# Design review: a nanobody against a Cyanophyceae NACHT-NTPase protein

The target is the NACHT-NTPase and P-loop NTPases N-terminal domain-containing protein from Cyanophyceae.

Target sequence, possibly a single domain: MDPITTAIVAALASDLTKTAIKHSYNALKSAFKKKFGSDSDLVEAVNGLEKKPDSEGRKATLQEEVENTKVNDDPDILQLAQDLLNQLKDQPGGEQVITQTISHVKYAATSGTGTASIGNVTEHQASEGN

Starting nanobody, numbered sequentially along the chain: DVQLVESGGGLVQPGGSLRLSCAASGRTSRLFAMGWFRQAPGKEREFIGAIIVSVGITYYAVSEKGRFTISRDNSKNTLYLQMNSLRPEDTAVYYCAAGRSFDRSNPEGSMAYWGQGTLVTVSS

The two are predicted to dock like this:
Amino acid sequence: MDPITTAIVAALASDLTKTAIKHSYNALKSAFKKKFGSDSDLVEAVNGLEKKPDSEGRKATLQEEVENTKVNDDPDILQLAQDLLNQLKDQPGGEQVITQTISHVKYAATSGTGTASIGNVTEHQASEGN
Amino acid sequence: DVQLVESGGGLVQPGGSLRLSCAASGRTSRLFAMGWFRQAPGKEREFIGAIIVSVGITYYAVSEKGRFTISRDNSKNTLYLQMNSLRPEDTAVYYCAAGRSFDRSNPEGSMAYWGQGTLVTVSS
């Protein structure tokens, strides 16, 4: 999953009532509207996912439109998505939501057989991000 | 357009430690994930772990059970693998990899850029 799709899917899974997350999400969506138009397939994919945030089919539609538009090559939009991910990470439970979004949770939710189990390294070693 | 160069491999005694480095250069601002893989002689390449570069969240394969630690120096675009309590079965070529996306159910398929590898030999 690319960073833009990850940011949108994780934001919609995490309850947008918090002011900082809502502002960053809206900034990203507005950038889509300015670049591609409010009636574009990309914006319609975002609108569709907003209506059913846990729909795997609508997540896949958004991912396809992000790929088709090559919006991952736009450095300003990419920065907006990364800013949203950082704000999500800083919220209680935010790392878990991002982790679930990246993991395609349906394997982890159904029992994890045949997939690598999610084990953190010891908590002291995992925090060394230099 | 992204180049990855591993270093720090070599011969080490069982129970020893080793830190691998991976220097990333080129268009690195587009990277979403970096990770480590290894391939032992006669075996398939296996996932060790990865880091989401913008947020620093790490993922590890179950088999690594806390002996290996991934970290990254943002200022130098350098990924590290700290390996402790090394065993002869850790002998492998270790690869750094990077991608513009990441899927935890298919970490190898997420990686578009690969280093040439560095050999780690754990021998008594």

Every structure and outcome here reflects a computer prediction of the interface, not a laboratory measurement.

## Step 1: F32->N

Binder F32, in CDR1, rests against target P3, T6 and I102. When F32->N is introduced, the predicted complex is far weaker. The variant has no reliable pose, probably because a small polar amide cannot replace the ring on this largely nonpolar patch. The starting design stays.

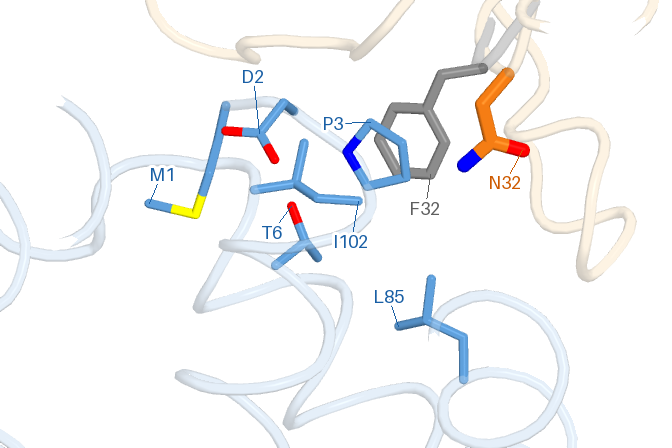
F32->N near target P3, T6 and I102, with the old side chain gray, the new one orange and target residues blue. Throughout, dashed lines are the polar contacts of just the one model drawn; a bond that most other predictions lack is treated as absent in the text.

## Step 2: S29->L/R104->P

In CDR1, S29 grazes target L78 and Q82; in CDR3, R104 lies against target S103. With S29->L/R104->P applied, predicted binding is enhanced, and both swaps carry forward.

The pose shifts: L29 makes a backbone hydrogen bond to target Q82, P104 meets target I102 and S103, and binder F102 leaves target I102. Leucine may suit the neighboring helix and proline may stiffen CDR3, but neither can be credited alone.

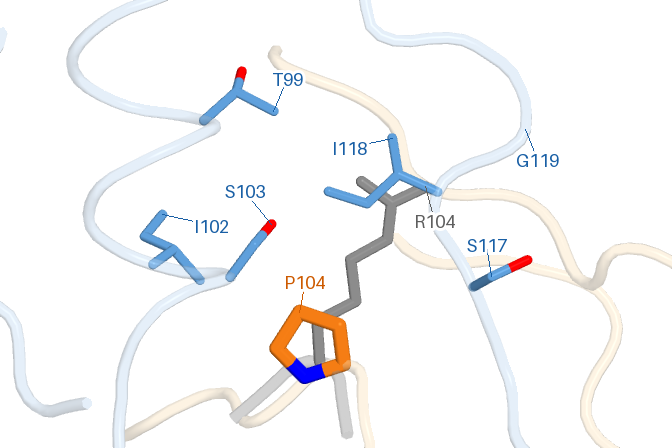
R104->P beside target I102, S103 and I118.

## Step 3: T58->L/P104->R

CDR2 residue T58 brushes target E123 and H124, while P104 sits on target I102 and S103. For binding, T58->L/P104->R is predicted to be strongly detrimental. The binder moves, L58 finds no lasting contact, and R104 keeps only target S103. Losing the proline's packing may contribute, as may the leucine. Neither is kept.

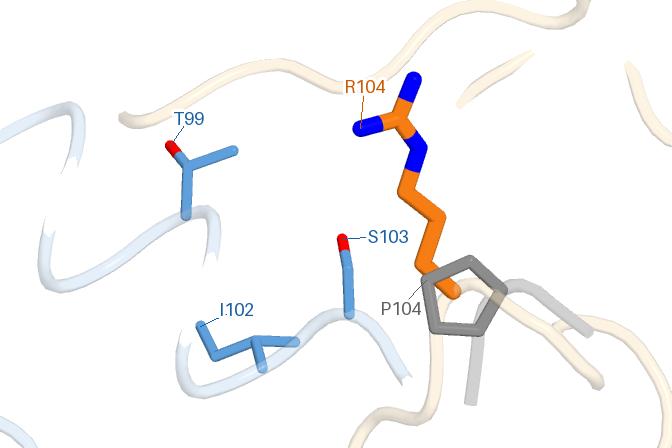
P104->R beside target T99, I102 and S103.

## Step 4: S54->Q/V55->S

In CDR2, S54 contacts target Q82. V55 nestles against target L85, N86 and K89, with a backbone hydrogen bond to K89. The short version for S54->Q/V55->S: much worse predicted binding. No dependable pose emerges. Serine may give up nonpolar packing along this helix, or glutamine may crowd it. Both are dropped.

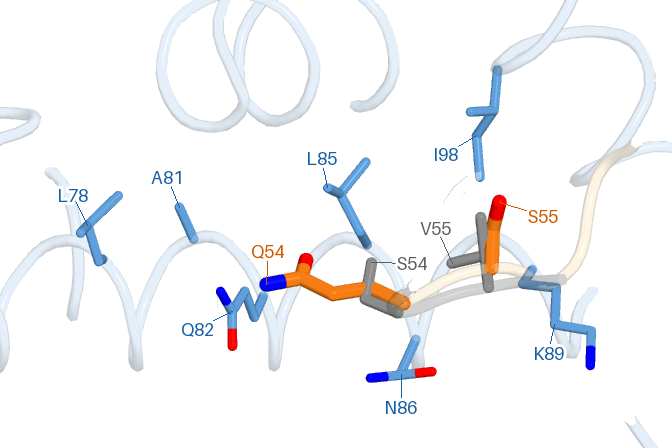
S54->Q/V55->S near target Q82, L85, N86 and K89.

## Step 5: I57->K

I57, in CDR2, leans on target E95 and I98. The computed binding call for I57->K is a large loss, and the variant cannot be placed with confidence. Lysine could in principle pair with the glutamate, but branched, nonpolar packing seems to matter more here. I57 stays.

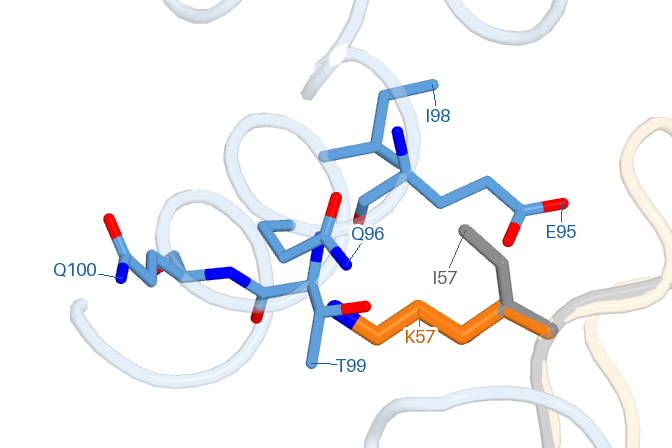
I57->K near target E95, I98 and T99.

## Step 6: F32->W/P104->A

Binder F32 covers target P3, T6 and I102, and binder P104 touches target I102 and S103. When F32->W/P104->A is introduced, the modelled complex is far weaker, so neither swap is retained.

In a shifted pose, W32 adds target L85 and a hydrogen bond to the target's M1 backbone, while A104 holds only target S103. Binder V62 and S101 gain target T122 and D2, respectively. However, L29 loses its bond to target Q82, V55 leaves target L85, and I57 leaves target E95. The larger ring may displace its neighbors, though this step cannot separate the swaps.

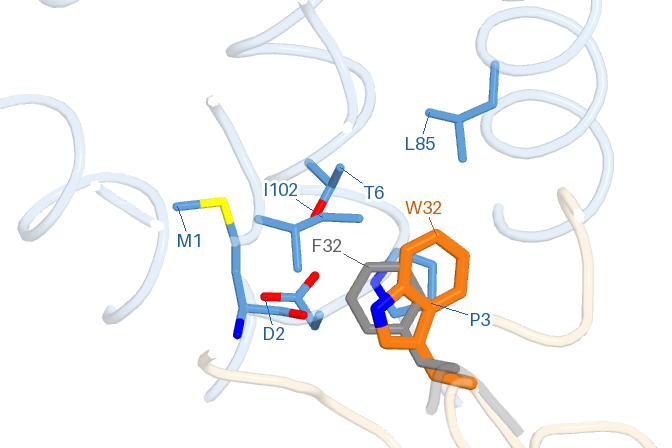
F32->W among target M1, P3, T6, L85 and I102.

## Step 7: F102->Y/S105->L

In CDR3, F102 shares a backbone-to-backbone hydrogen bond with target M1, and S105 touches target Y107. With F102->Y/S105->L applied, binding is expected to be roughly maintained.

Y102 preserves the bond, which needs no side-chain atoms. L105 has no stable partner, while binder L29 picks up target P75, so small effects may cancel. The best design so far is unchanged.

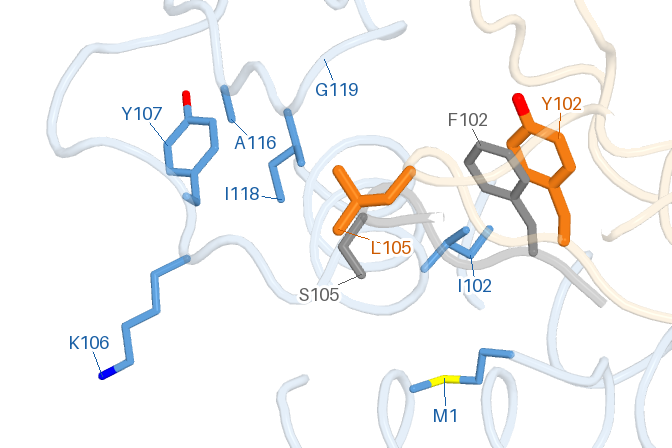
F102->Y/S105->L near target M1, I102 and Y107.

## Step 8: I51->S

CDR2 residue I51 makes no persistent contact with the target. For binding, I51->S is predicted to be about neutral. Serine makes none either, which probably explains the indifference. The swap is not adopted.

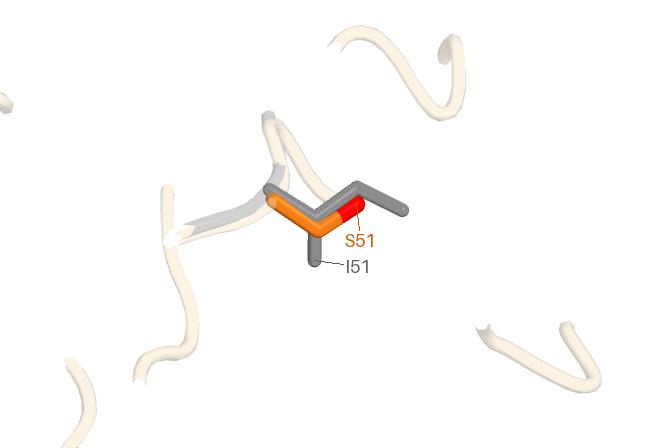
I51->S, with no target residue close enough to be drawn.

## Step 9: I52->V

I52, also in CDR2, presses against target I102. The short version for I52->V: likely no change in predicted binding. Valine reaches the same residue, suggesting that a slightly shorter branched side chain suffices. The best design so far keeps I52.

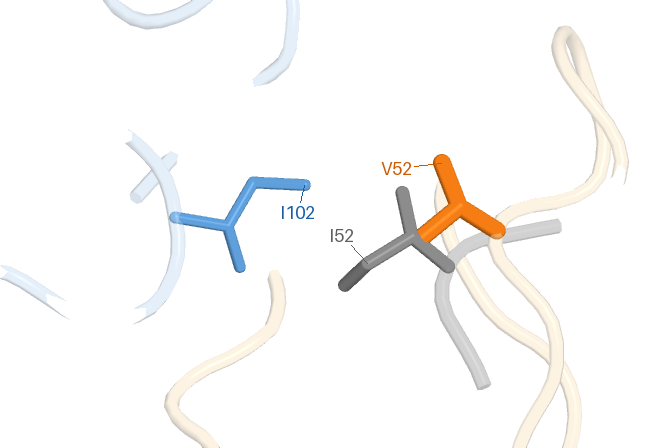
I52->V beside target I102.

## Step 10: F32->M

The ring of binder F32 spans target P3, T6 and I102. The computed binding call for F32->M is essentially no change, and F32 stays.

Methionine touches the same residues, probably because it is long, flexible and nonpolar enough to stand in for the ring. Elsewhere, binder S54 and R100 gain hydrogen bonds to target Q82 and N72, respectively, and V62 meets target V121. Binder V55 and Y59 lose their hydrogen bonds to target K89 and T99.

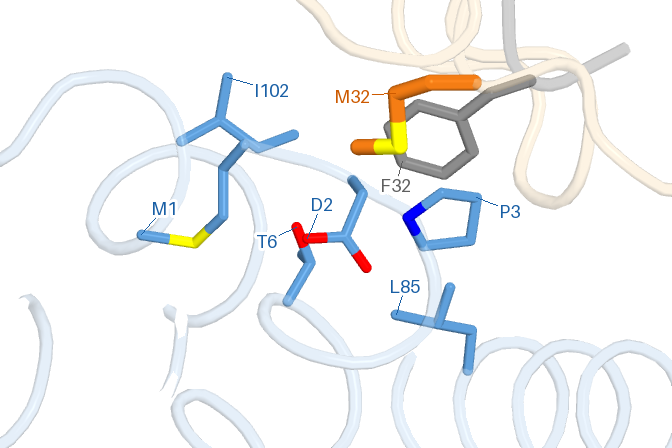
F32->M among target P3, T6 and I102.

## Step 11: G56->D/S105->L

G56 in CDR2 skims target S127, and S105 in CDR3 rests on target Y107. When G56->D/S105->L is introduced, the predicted complex is about as tight as before.

The pose moves, and binder R30 gains a hydrogen bond to the backbone of target D73. D56 only brushes target K89, as L105 does target V121, so both may be too peripheral to matter. Neither carries forward.

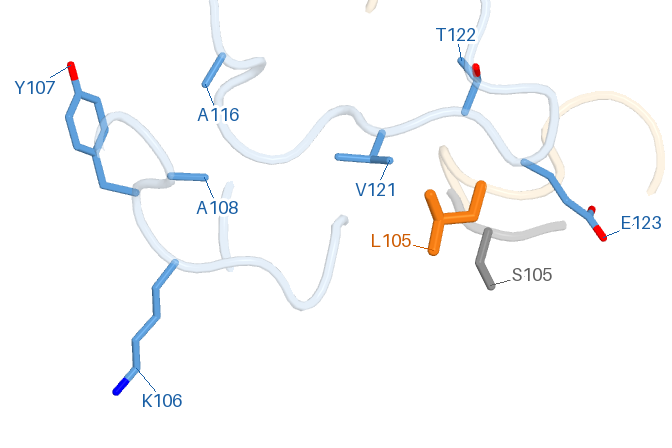
S105->L near target Y107 and V121.

## Step 12: F32->L/Y59->R

Binder F32 contacts target P3, T6 and I102. Y59, in CDR2, lies across target T99 and I102 and hydrogen-bonds to the T99 backbone. With F32->L/Y59->R applied, predicted binding is sharply reduced.

No credible pose results. Removing both aromatic rings around target I102, and adding a charge, plausibly breaks up the nonpolar cluster, but either swap could be responsible. Both are discarded.

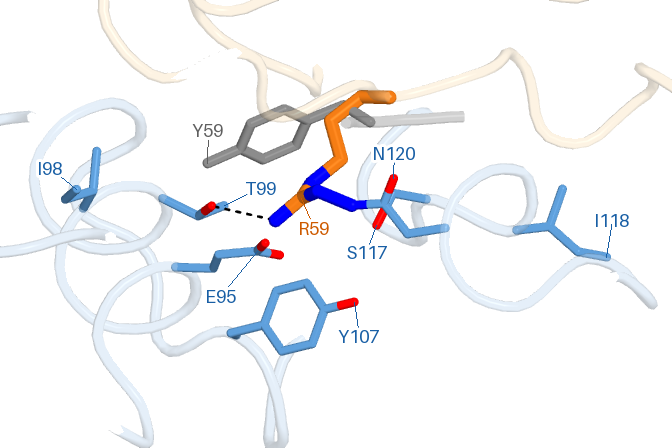
Y59->R near target E95, I98 and T99.

## Step 13: F32->T

Threonine replaces binder F32 at the patch formed by target P3, T6 and I102. For binding, F32->T is predicted to be severely detrimental. The binder's placement becomes uncertain. Like asparagine, threonine is probably too short and polar to cover this surface, and F32 remains.

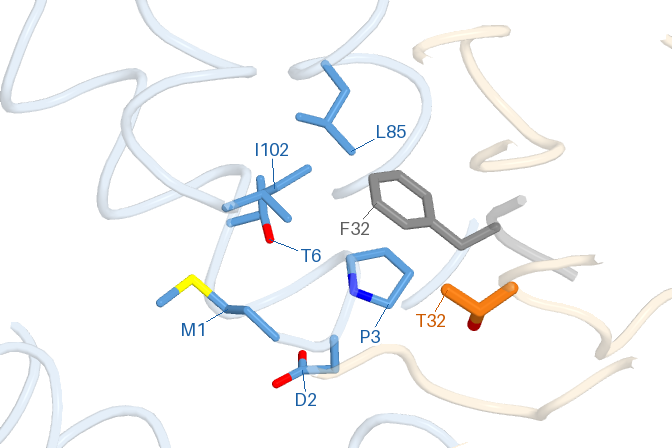
F32->T near target P3, T6 and I102.

## Step 14: F32->W

Tryptophan, this time alone, replaces binder F32 against target P3, T6 and I102. The short version for F32->W: worse predicted binding, so it is not kept.

W32 again adds target L85 and the bond to the target's M1 backbone, and the pose shifts. Despite other new contacts with target Q82, T99 and D2, binder L29 again loses its Q82 bond and V55 leaves target L85. The ring appears too bulky for the existing fit. The loss is milder than in step 6, suggesting that P104->A added to the cost there.

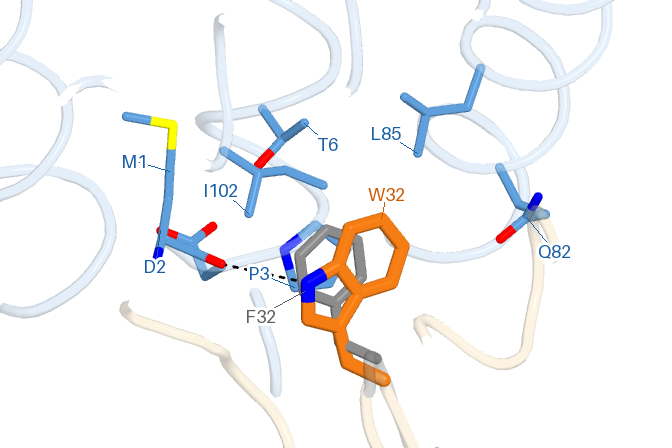
F32->W among target M1, P3, T6, Q82, L85 and I102.

## Step 15: G56->E

Binder G56 has only a glancing contact with target S127. The computed binding call for G56->E is no appreciable change. Like aspartate, glutamate merely grazes target K89, so the opposite charges apparently form no useful pair. G56 stays.

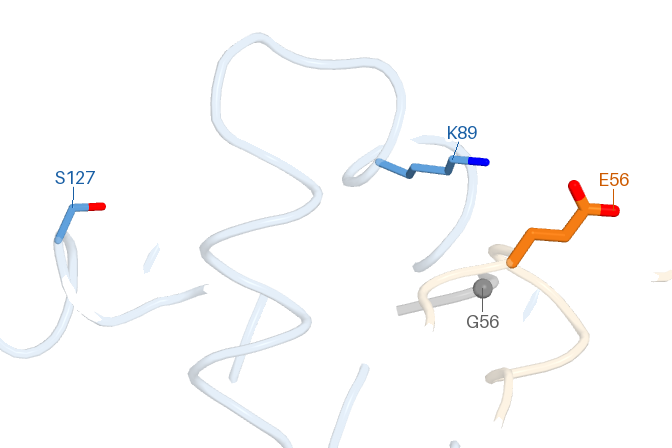
G56->E near target K89 and S127.

## Step 16: R30->Y

R30, in CDR1, forms a salt bridge with target D73. When R30->Y is introduced, the predicted complex is far tighter, and the swap is kept.

Y30 lies against target D73 and L78, while binder L29 gains target P75 and binder S101 gains target D2. Covering nonpolar surface with a ring may be worth more than the lost salt bridge, especially as binder R100 still pairs with target D73.

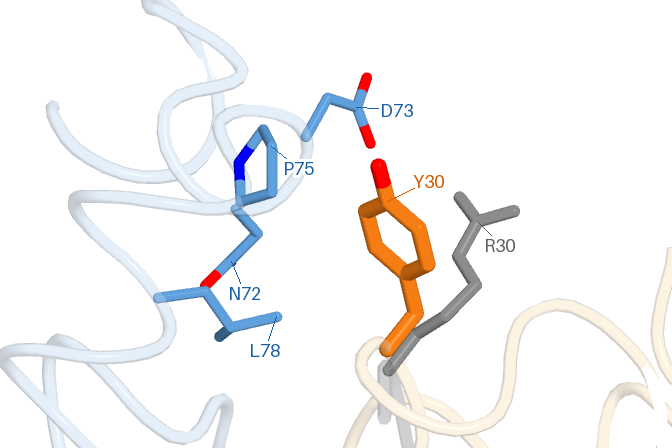
R30->Y beside target N72, D73, P75 and L78.

## The final design

The best design overall carries S29->L/R30->Y/R104->P. It has a confidently modelled interface and is predicted to bind far better than the start.

Final sequence: DVQLVESGGGLVQPGGSLRLSCAASGRTLYLFAMGWFRQAPGKEREFIGAIIVSVGITYYAVSEKGRFTISRDNSKNTLYLQMNSLRPEDTAVYYCAAGRSFDPSNPEGSMAYWGQGTLVTVSS

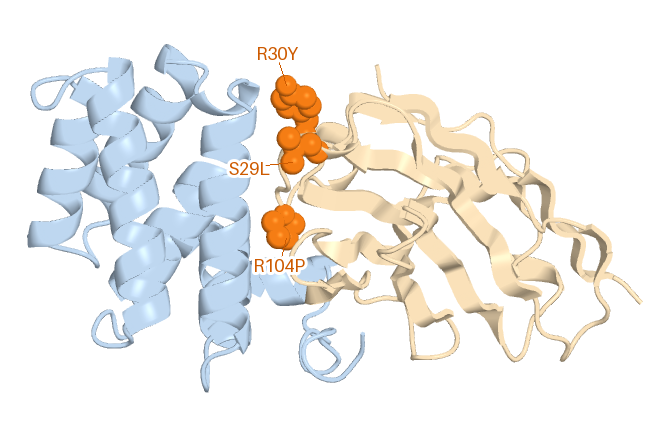
The final complex, with the target pale blue, the binder pale orange and the side chains changed from the start as orange spheres.

## What this target wants from a binder

The predictions favor nonpolar packing around target I102, supplied by binder F32, I52, Y59 and P104. Position 32, which also covers target P3 and T6, does best with phenylalanine or methionine, and position 52 accepts isoleucine or valine. Proline looks preferable at 104, although it was only changed alongside other swaps.

Along the target helix from D73 to K89, the predictions favor tyrosine at binder position 30, accompanied by L29, a small S54 and a nonpolar V55. Binder I57 extends the packing to target E95 and I98. The polar contacts include the salt bridge from R100 to target D73, never tested by a swap, and backbone bonds from F102 to target M1 and from G56 to target A126.

The predictions argue against small polar residues or tryptophan at binder position 32, lysine at 57, and the pairs S54->Q/V55->S, T58->L/P104->R and F32->L/Y59->R. The swaps tried at binder positions 51, 56, 102 and 105 make little predicted difference.